# Fitting a nanobody to a DUF2190 protein

How can a nanobody cover a surface of strands and loops where nonpolar side chains sit beside charges and polar backbone groups? Burying the nonpolar parts is favorable, but polar groups stripped of water need new partners. That is the problem posed by this site on a DUF2190 domain-containing protein from Burkholderiales. All structures and binding effects described here are predicted by computation, not measured in a laboratory.

The target, possibly one domain of the protein: MGISSLFRGRVAEAAIAAHLILKGGVGAMSCVVAAAATDKLLGTSDELDHVTGEMVDMSVSPIASVRLGGTVVAGDPLTSDANGKAIATTTTGNRIIGFAEVGGVLNDVITYLRAPGVI

The starting nanobody: QWQLVESGGGLVQAGGSLRLSCTASGFTDSITVMGWYRQTAGNEREWVALIRSSGRAFYADSVKGRFTISRDNAKNTVYLQMNSLKPEDTAVYYCTALVRKSARSADVYWGQGTPVTVSS

Backbone model:
Amino acid sequence: MGISSLFRGRVAEAAIAAHLILKGGVGAMSCVVAAAATDKLLGTSDELDHVTGEMVDMSVSPIASVRLGGTVVAGDPLTSDANGKAIATTTTGNRIIGFAEVGGVLNDVITYLRAPGVI
Amino acid sequence: QWQLVESGGGLVQAGGSLRLSCTASGFTDSITVMGWYRQTAGNEREWVALIRSSGRAFYADSVKGRFTISRDNAKNTVYLQMNSLKPEDTAVYYCTALVRKSARSADVYWGQGTPVTVSS
């Protein structure tokens, strides 16, 4: 038996574009694009687009990448908008994926310090 | 020359408490977030708690209600008070700092790690 992979793979239940925020799908070990700040945010898709049925590897590394849904300053806590893009949030009770490492504007891809949890 | 210096780790029985500290020095840029990640053998580092310079704290679901992070801005030091410790909390705890270089750039820095063992 070889050494197990340290990545968490999840099956795409719908098309998933690169660098979007993911939530769990209906099936076990599946995922779809997140649509709200209240979704349980698992992480972000990689640099490749995926079609339904493909395996999406989510990095478990402390640093990951995400596409922005609005203006963000370095250090901002990040949640999901309706399209799975990252936006800054200060709202108590929102789920976050982590903290912006890089500031940017709508549709920029930035790195973030991964810290999935509730603000 | 920057440093992140952790202390406070050790061996403790389940149900007990420990207080970790981490002092940051030598950073010329603003530290926007500090806190703690932990790592068990064979796994990636996982988030535990982070605190912004404003004092706003954020916790992983697994530690919320048991751990408290606080910050002394004058000393550039963060503390992690770990109460009601469980064997599952056994890990190496790494101090982490997000240092803002500009509105568009920050870097993440890691300490050497301090071991915590919780015996049952």

Numbering is sequential along each chain, not by an antibody scheme. Every replacement is made in the incumbent, the best binder so far, which stays in place unless a variant outperforms it.

## 1. R56->K

Binder R56, in CDR2, rests against target I119. What happens with lysine?

The variant ties with the incumbent in silico. K56 also rests against I119, so either long, positive side chain seems to serve.

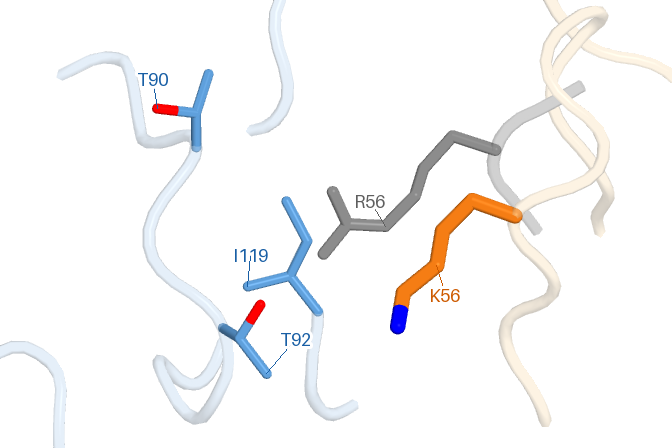
R56->K near target T90, T92 and I119, with the old side chain gray, the new one orange and target residues blue. Only one of the repeated predictions is pictured each time, with dashes for its possible hydrogen bonds; only those that persist from model to model count as bonds in the text.

## 2. V108->Y

In CDR3, V108 contacts target L113. How does tyrosine fare here?

It brings a large predicted loss. No reliable binding arrangement emerges, perhaps because a space suited to valine cannot hold an aromatic ring.

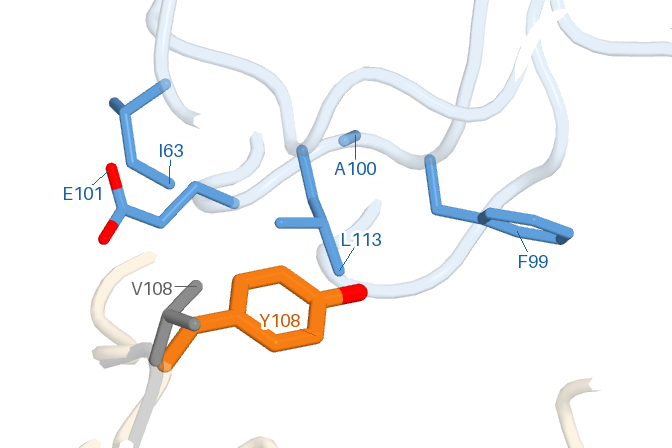
V108->Y with target I63, F99, E101 and L113.

## 3. A103->K

CDR3's A103 forms a backbone-to-backbone hydrogen bond with target A74. What does lysine do?

Predicted binding is essentially unchanged. The bond persists, probably because it does not depend on the side chain.

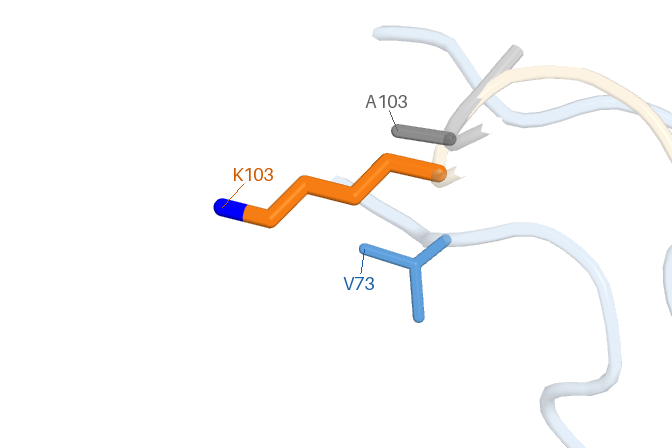
A103->K beside target V73.

## 4. L98->T

L98 in CDR3 only grazes target G75, F99 and A100. What follows from threonine?

The variant badly underperforms in silico and cannot be placed with confidence. Such light contacts do not explain this; leucine may support the shape of CDR3 in a way that small, polar threonine cannot.

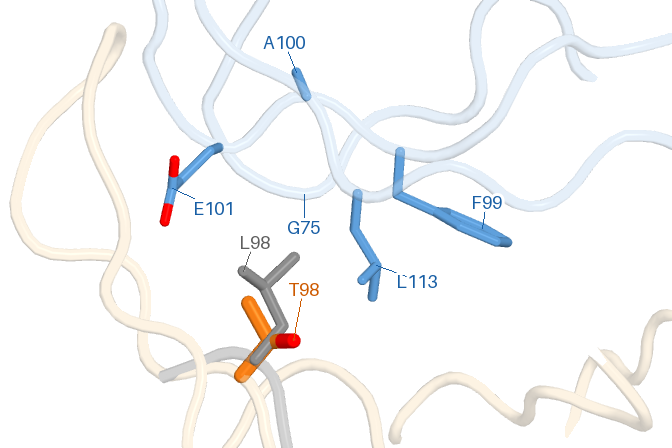
L98->T laid onto the earlier pose, with target G75, F99, A100, E101 and L113.

## 5. A103->P

Binder A103 bonds to target A74 through the backbone. How does proline compare?

The two are level by the score. P103 keeps the bond and adds contact with target V73. Since proline has no amide hydrogen, the binder presumably supplies the carbonyl, which alanine and lysine also offer.

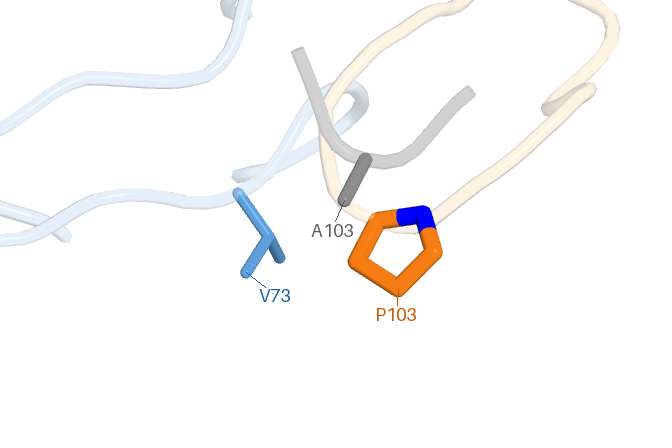
A103->P beside target V73.

## 6. R52->Q

R52 in CDR2 lies against target P77. What is the effect of neutral glutamine?

There is no clear predicted change. Q52 lies against target F99 instead, suggesting that positive charge is dispensable here.

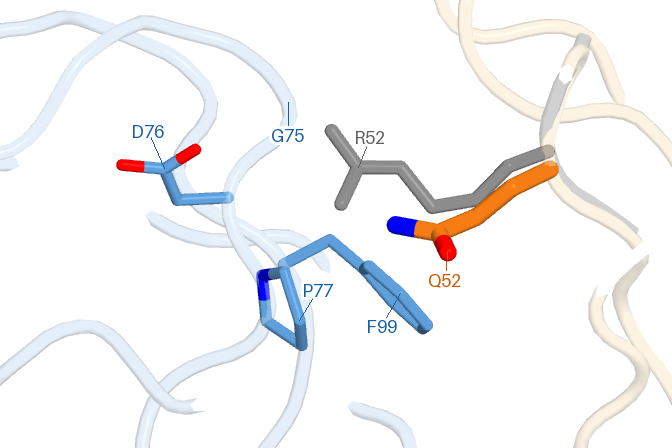
R52->Q with target G75, D76, P77 and F99.

## 7. A106->D

The backbone of CDR3's A106 hydrogen-bonds to that of target E101. What does aspartate bring?

It is predicted to weaken binding sharply, leaving no dependable model of the complex. The larger side chain may crowd the paired backbones, and its charge may repel E101.

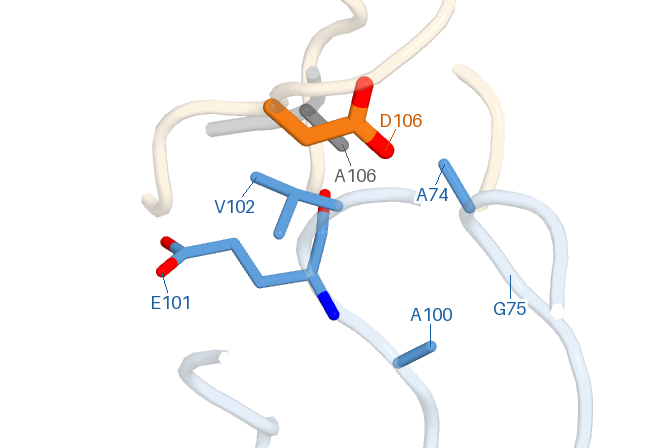
A106->D with target A74, G75, E101 and V102.

## 8. L50->R

L50 in CDR2 sits against target F99. How does arginine perform?

The variant is far inferior by the score. Its placement is uncertain, but burying a charge against a phenyl ring in place of leucine is a likely cost.

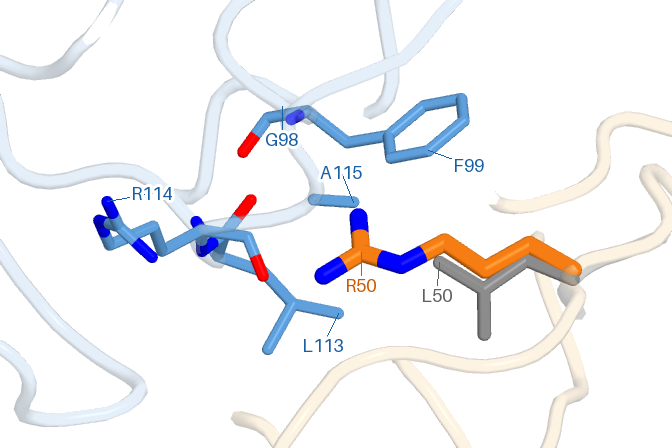
L50->R laid onto the earlier pose, with target F99, L113, R114 and A115.

## 9. R100->L and A106->K

In CDR3, R100 brushes target V73 and A74, while A106 pairs with the backbone of target E101. What happens when both are replaced?

A large predicted loss results, with no trustworthy pose. Neither replacement is isolated, although trouble with both lysine and aspartate at binder position 106 would fit a shortage of room.

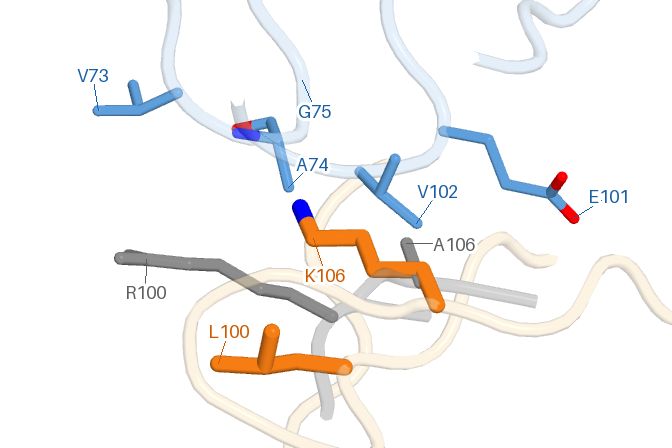
R100->L and A106->K with target V73, A74 and E101.

## 10. A106->G

Binder A106 carries a methyl group beside its backbone bond to target E101. What does removing it do?

Glycine is predicted to strengthen binding, and this variant becomes the incumbent. The bond remains, binder T96 now meets target L113, and binder V108 gains packing and a backbone hydrogen bond with E101. Glycine's small size or flexibility probably lets CDR3 settle closer.

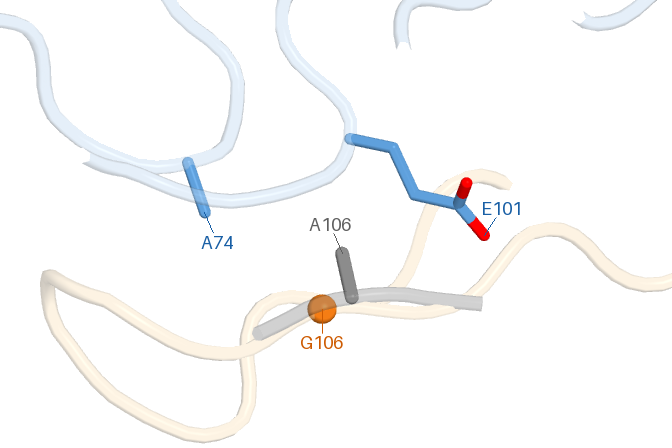
A106->G with target A74 and E101.

## 11. A57->I and D107->N

A57 in CDR2 has no consistent target contact, and D107 in CDR3 lies near target E101, another acid. How does this pair of replacements fare?

It outperforms the incumbent in silico, and both are carried forward. I57 still lacks a steady contact, N107 lightly touches E101, and framework R45 gains contact with target P62. Relief of charge repulsion is plausible, but the two contributions cannot be separated.

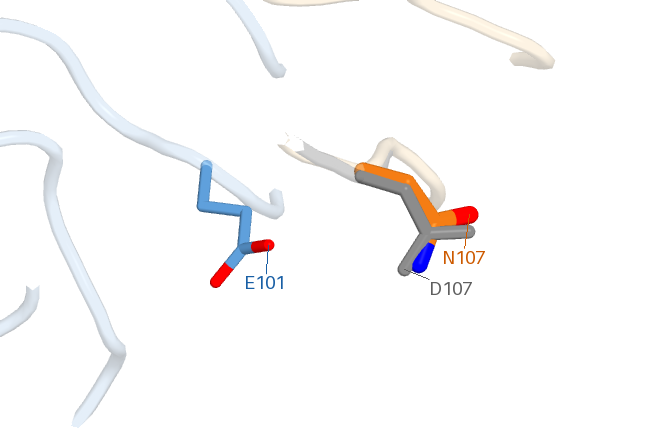
D107->N beside target E101.

## 12. R52->W and S102->V

Binder R52 now contacts target P77 and F99 and hydrogen-bonds to the backbone of target G75. CDR3's S102 skims target A74. What do tryptophan and valine do together?

They cause a steep predicted loss, and the nanobody shifts. W52 lies against G75 and F99 without the hydrogen bond, while V102 has no stable contact. Binder V33, Y37 and E44 lose their packing with target F99, P62 and S61, respectively. The bulky indole may displace the binder, though valine could contribute.

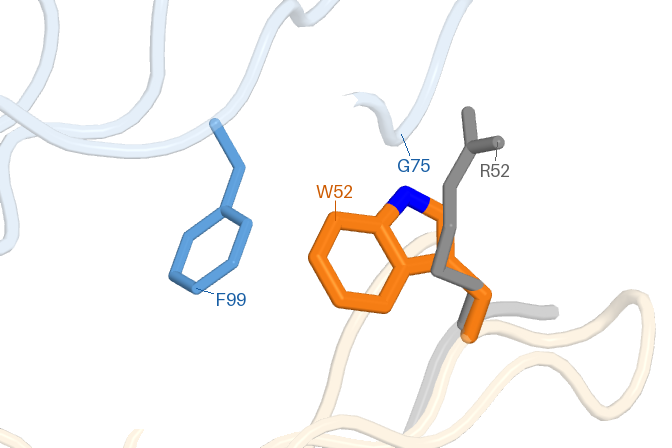
R52->W with target G75 and F99, the old binder laid onto the new pose.

## 13. F58->L

F58 in CDR2 touches target F99, V118 and I119. How does leucine compare?

It is superior by the score and joins the incumbent. L58 keeps only the F99 contact, and binder R52 loses its bond to target G75. The contacts do not explain the gain; a smaller nonpolar group may simply fit with less strain.

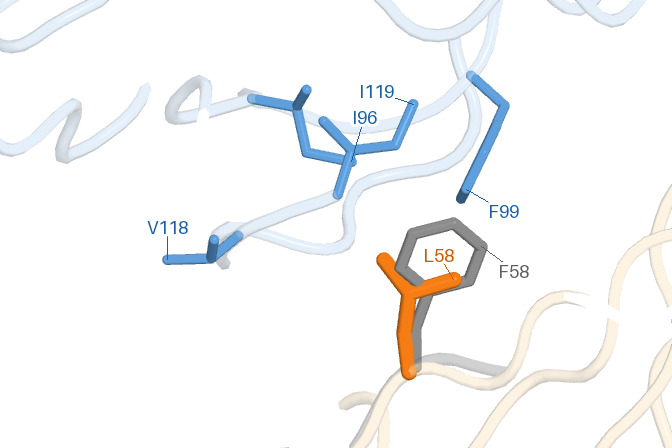
F58->L with target I96, F99, V118 and I119.

## 14. G106->E

Binder G106 pairs with the backbone of target E101. What is the result with glutamate?

The variant underperforms heavily in silico and finds no convincing pose. As with aspartate, crowding is a likely cause, possibly compounded by repulsion from E101.

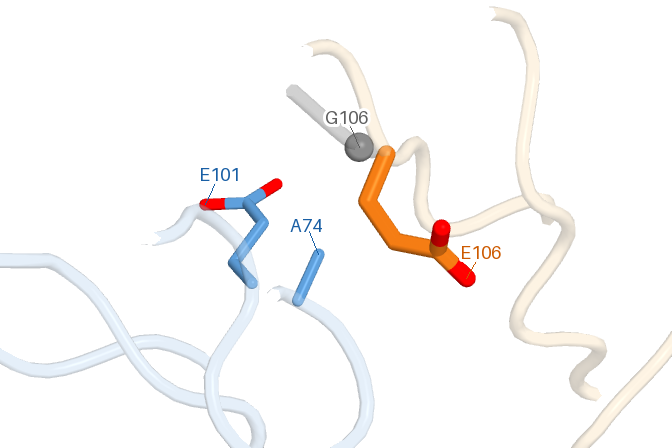
G106->E with target A74 and E101.

## 15. R104->L and V108->Y

CDR3's R104 contacts target G103 and G104, shares a backbone hydrogen bond with G103, and forms a salt bridge with target D108. Binder V108 nestles among target I63, E101 and L113, its backbone bonding to E101. What comes of replacing both?

Binding is predicted to weaken greatly, and the geometry is unresolved. V108->Y alone gives a similar loss in the starting design and may suffice here, so the cost of removing the salt bridge is unknown.

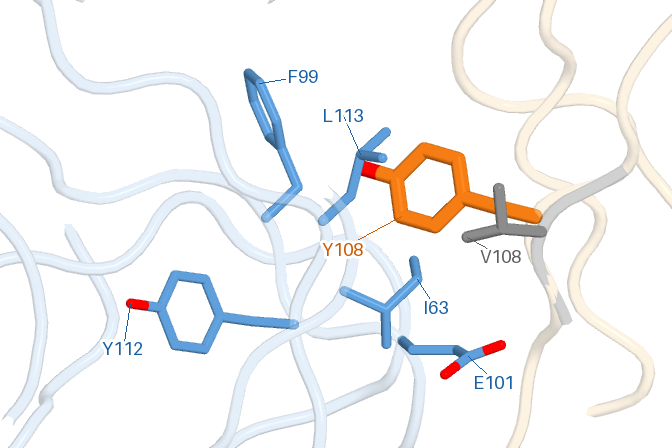
V108->Y laid onto the earlier pose, with target I63, F99, E101 and L113.

## 16. S102->Y

Binder S102 makes only glancing contact with target A74. What changes with tyrosine?

The variant roughly matches the incumbent by the score, so serine stays. Y102 also just grazes A74, suggesting that its ring finds little to engage. Binder G106 loses its backbone bond to target E101 without an evident penalty.

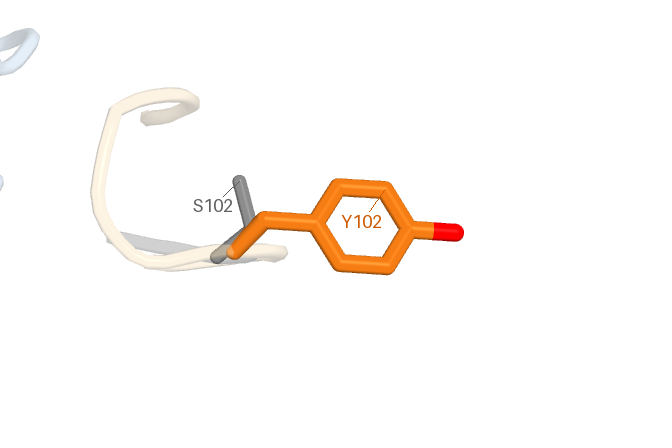
S102->Y, with no target residue close enough to be drawn.

## What this target wants

The best design carries A57->I, F58->L, A106->G and D107->N. It is far superior to the start by the score, and its interface is predicted with confidence.

Its sequence: QWQLVESGGGLVQAGGSLRLSCTASGFTDSITVMGWYRQTAGNEREWVALIRSSGRILYADSVKGRFTISRDNAKNTVYLQMNSLKPEDTAVYYCTALVRKSARSGNVYWGQGTPVTVSS

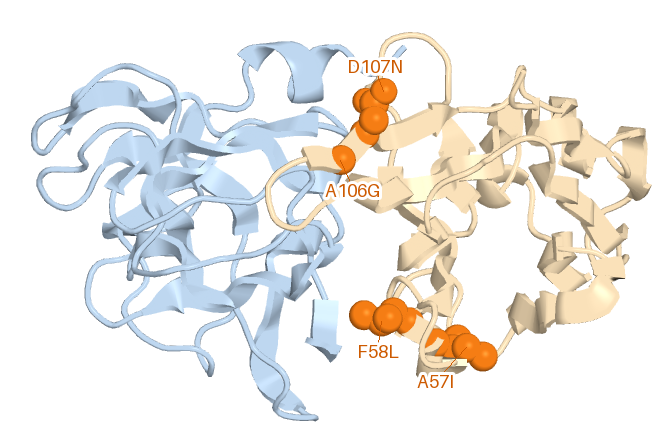
The final complex, with the target pale blue, the binder pale orange and side chains that differ from the start as orange spheres.

The predictions favor nonpolar cover for target F99 from binder V33, L50 and L58, with leucine preferred to arginine at 50 and to phenylalanine at 58. Framework Y37, E44, R45, W47 and W110 cover the region around target P62 and L113 to P116, although no variant tests them.

CDR3 supplies backbone hydrogen bonds from positions 103, 104, 106 and 108 to target A74, G103 and E101. In this loop the predictions favor glycine at 106, compact valine at 108 and leucine at 98. Neutral N107 is favored in combination with I57. Binder positions 56, 102 and 103 tolerate the single replacements tried, as does 52 with glutamine.

The predictions argue against larger, charged side chains at binder position 106, tyrosine at 108, threonine at 98, arginine at 50, and the combination of W52 with V102.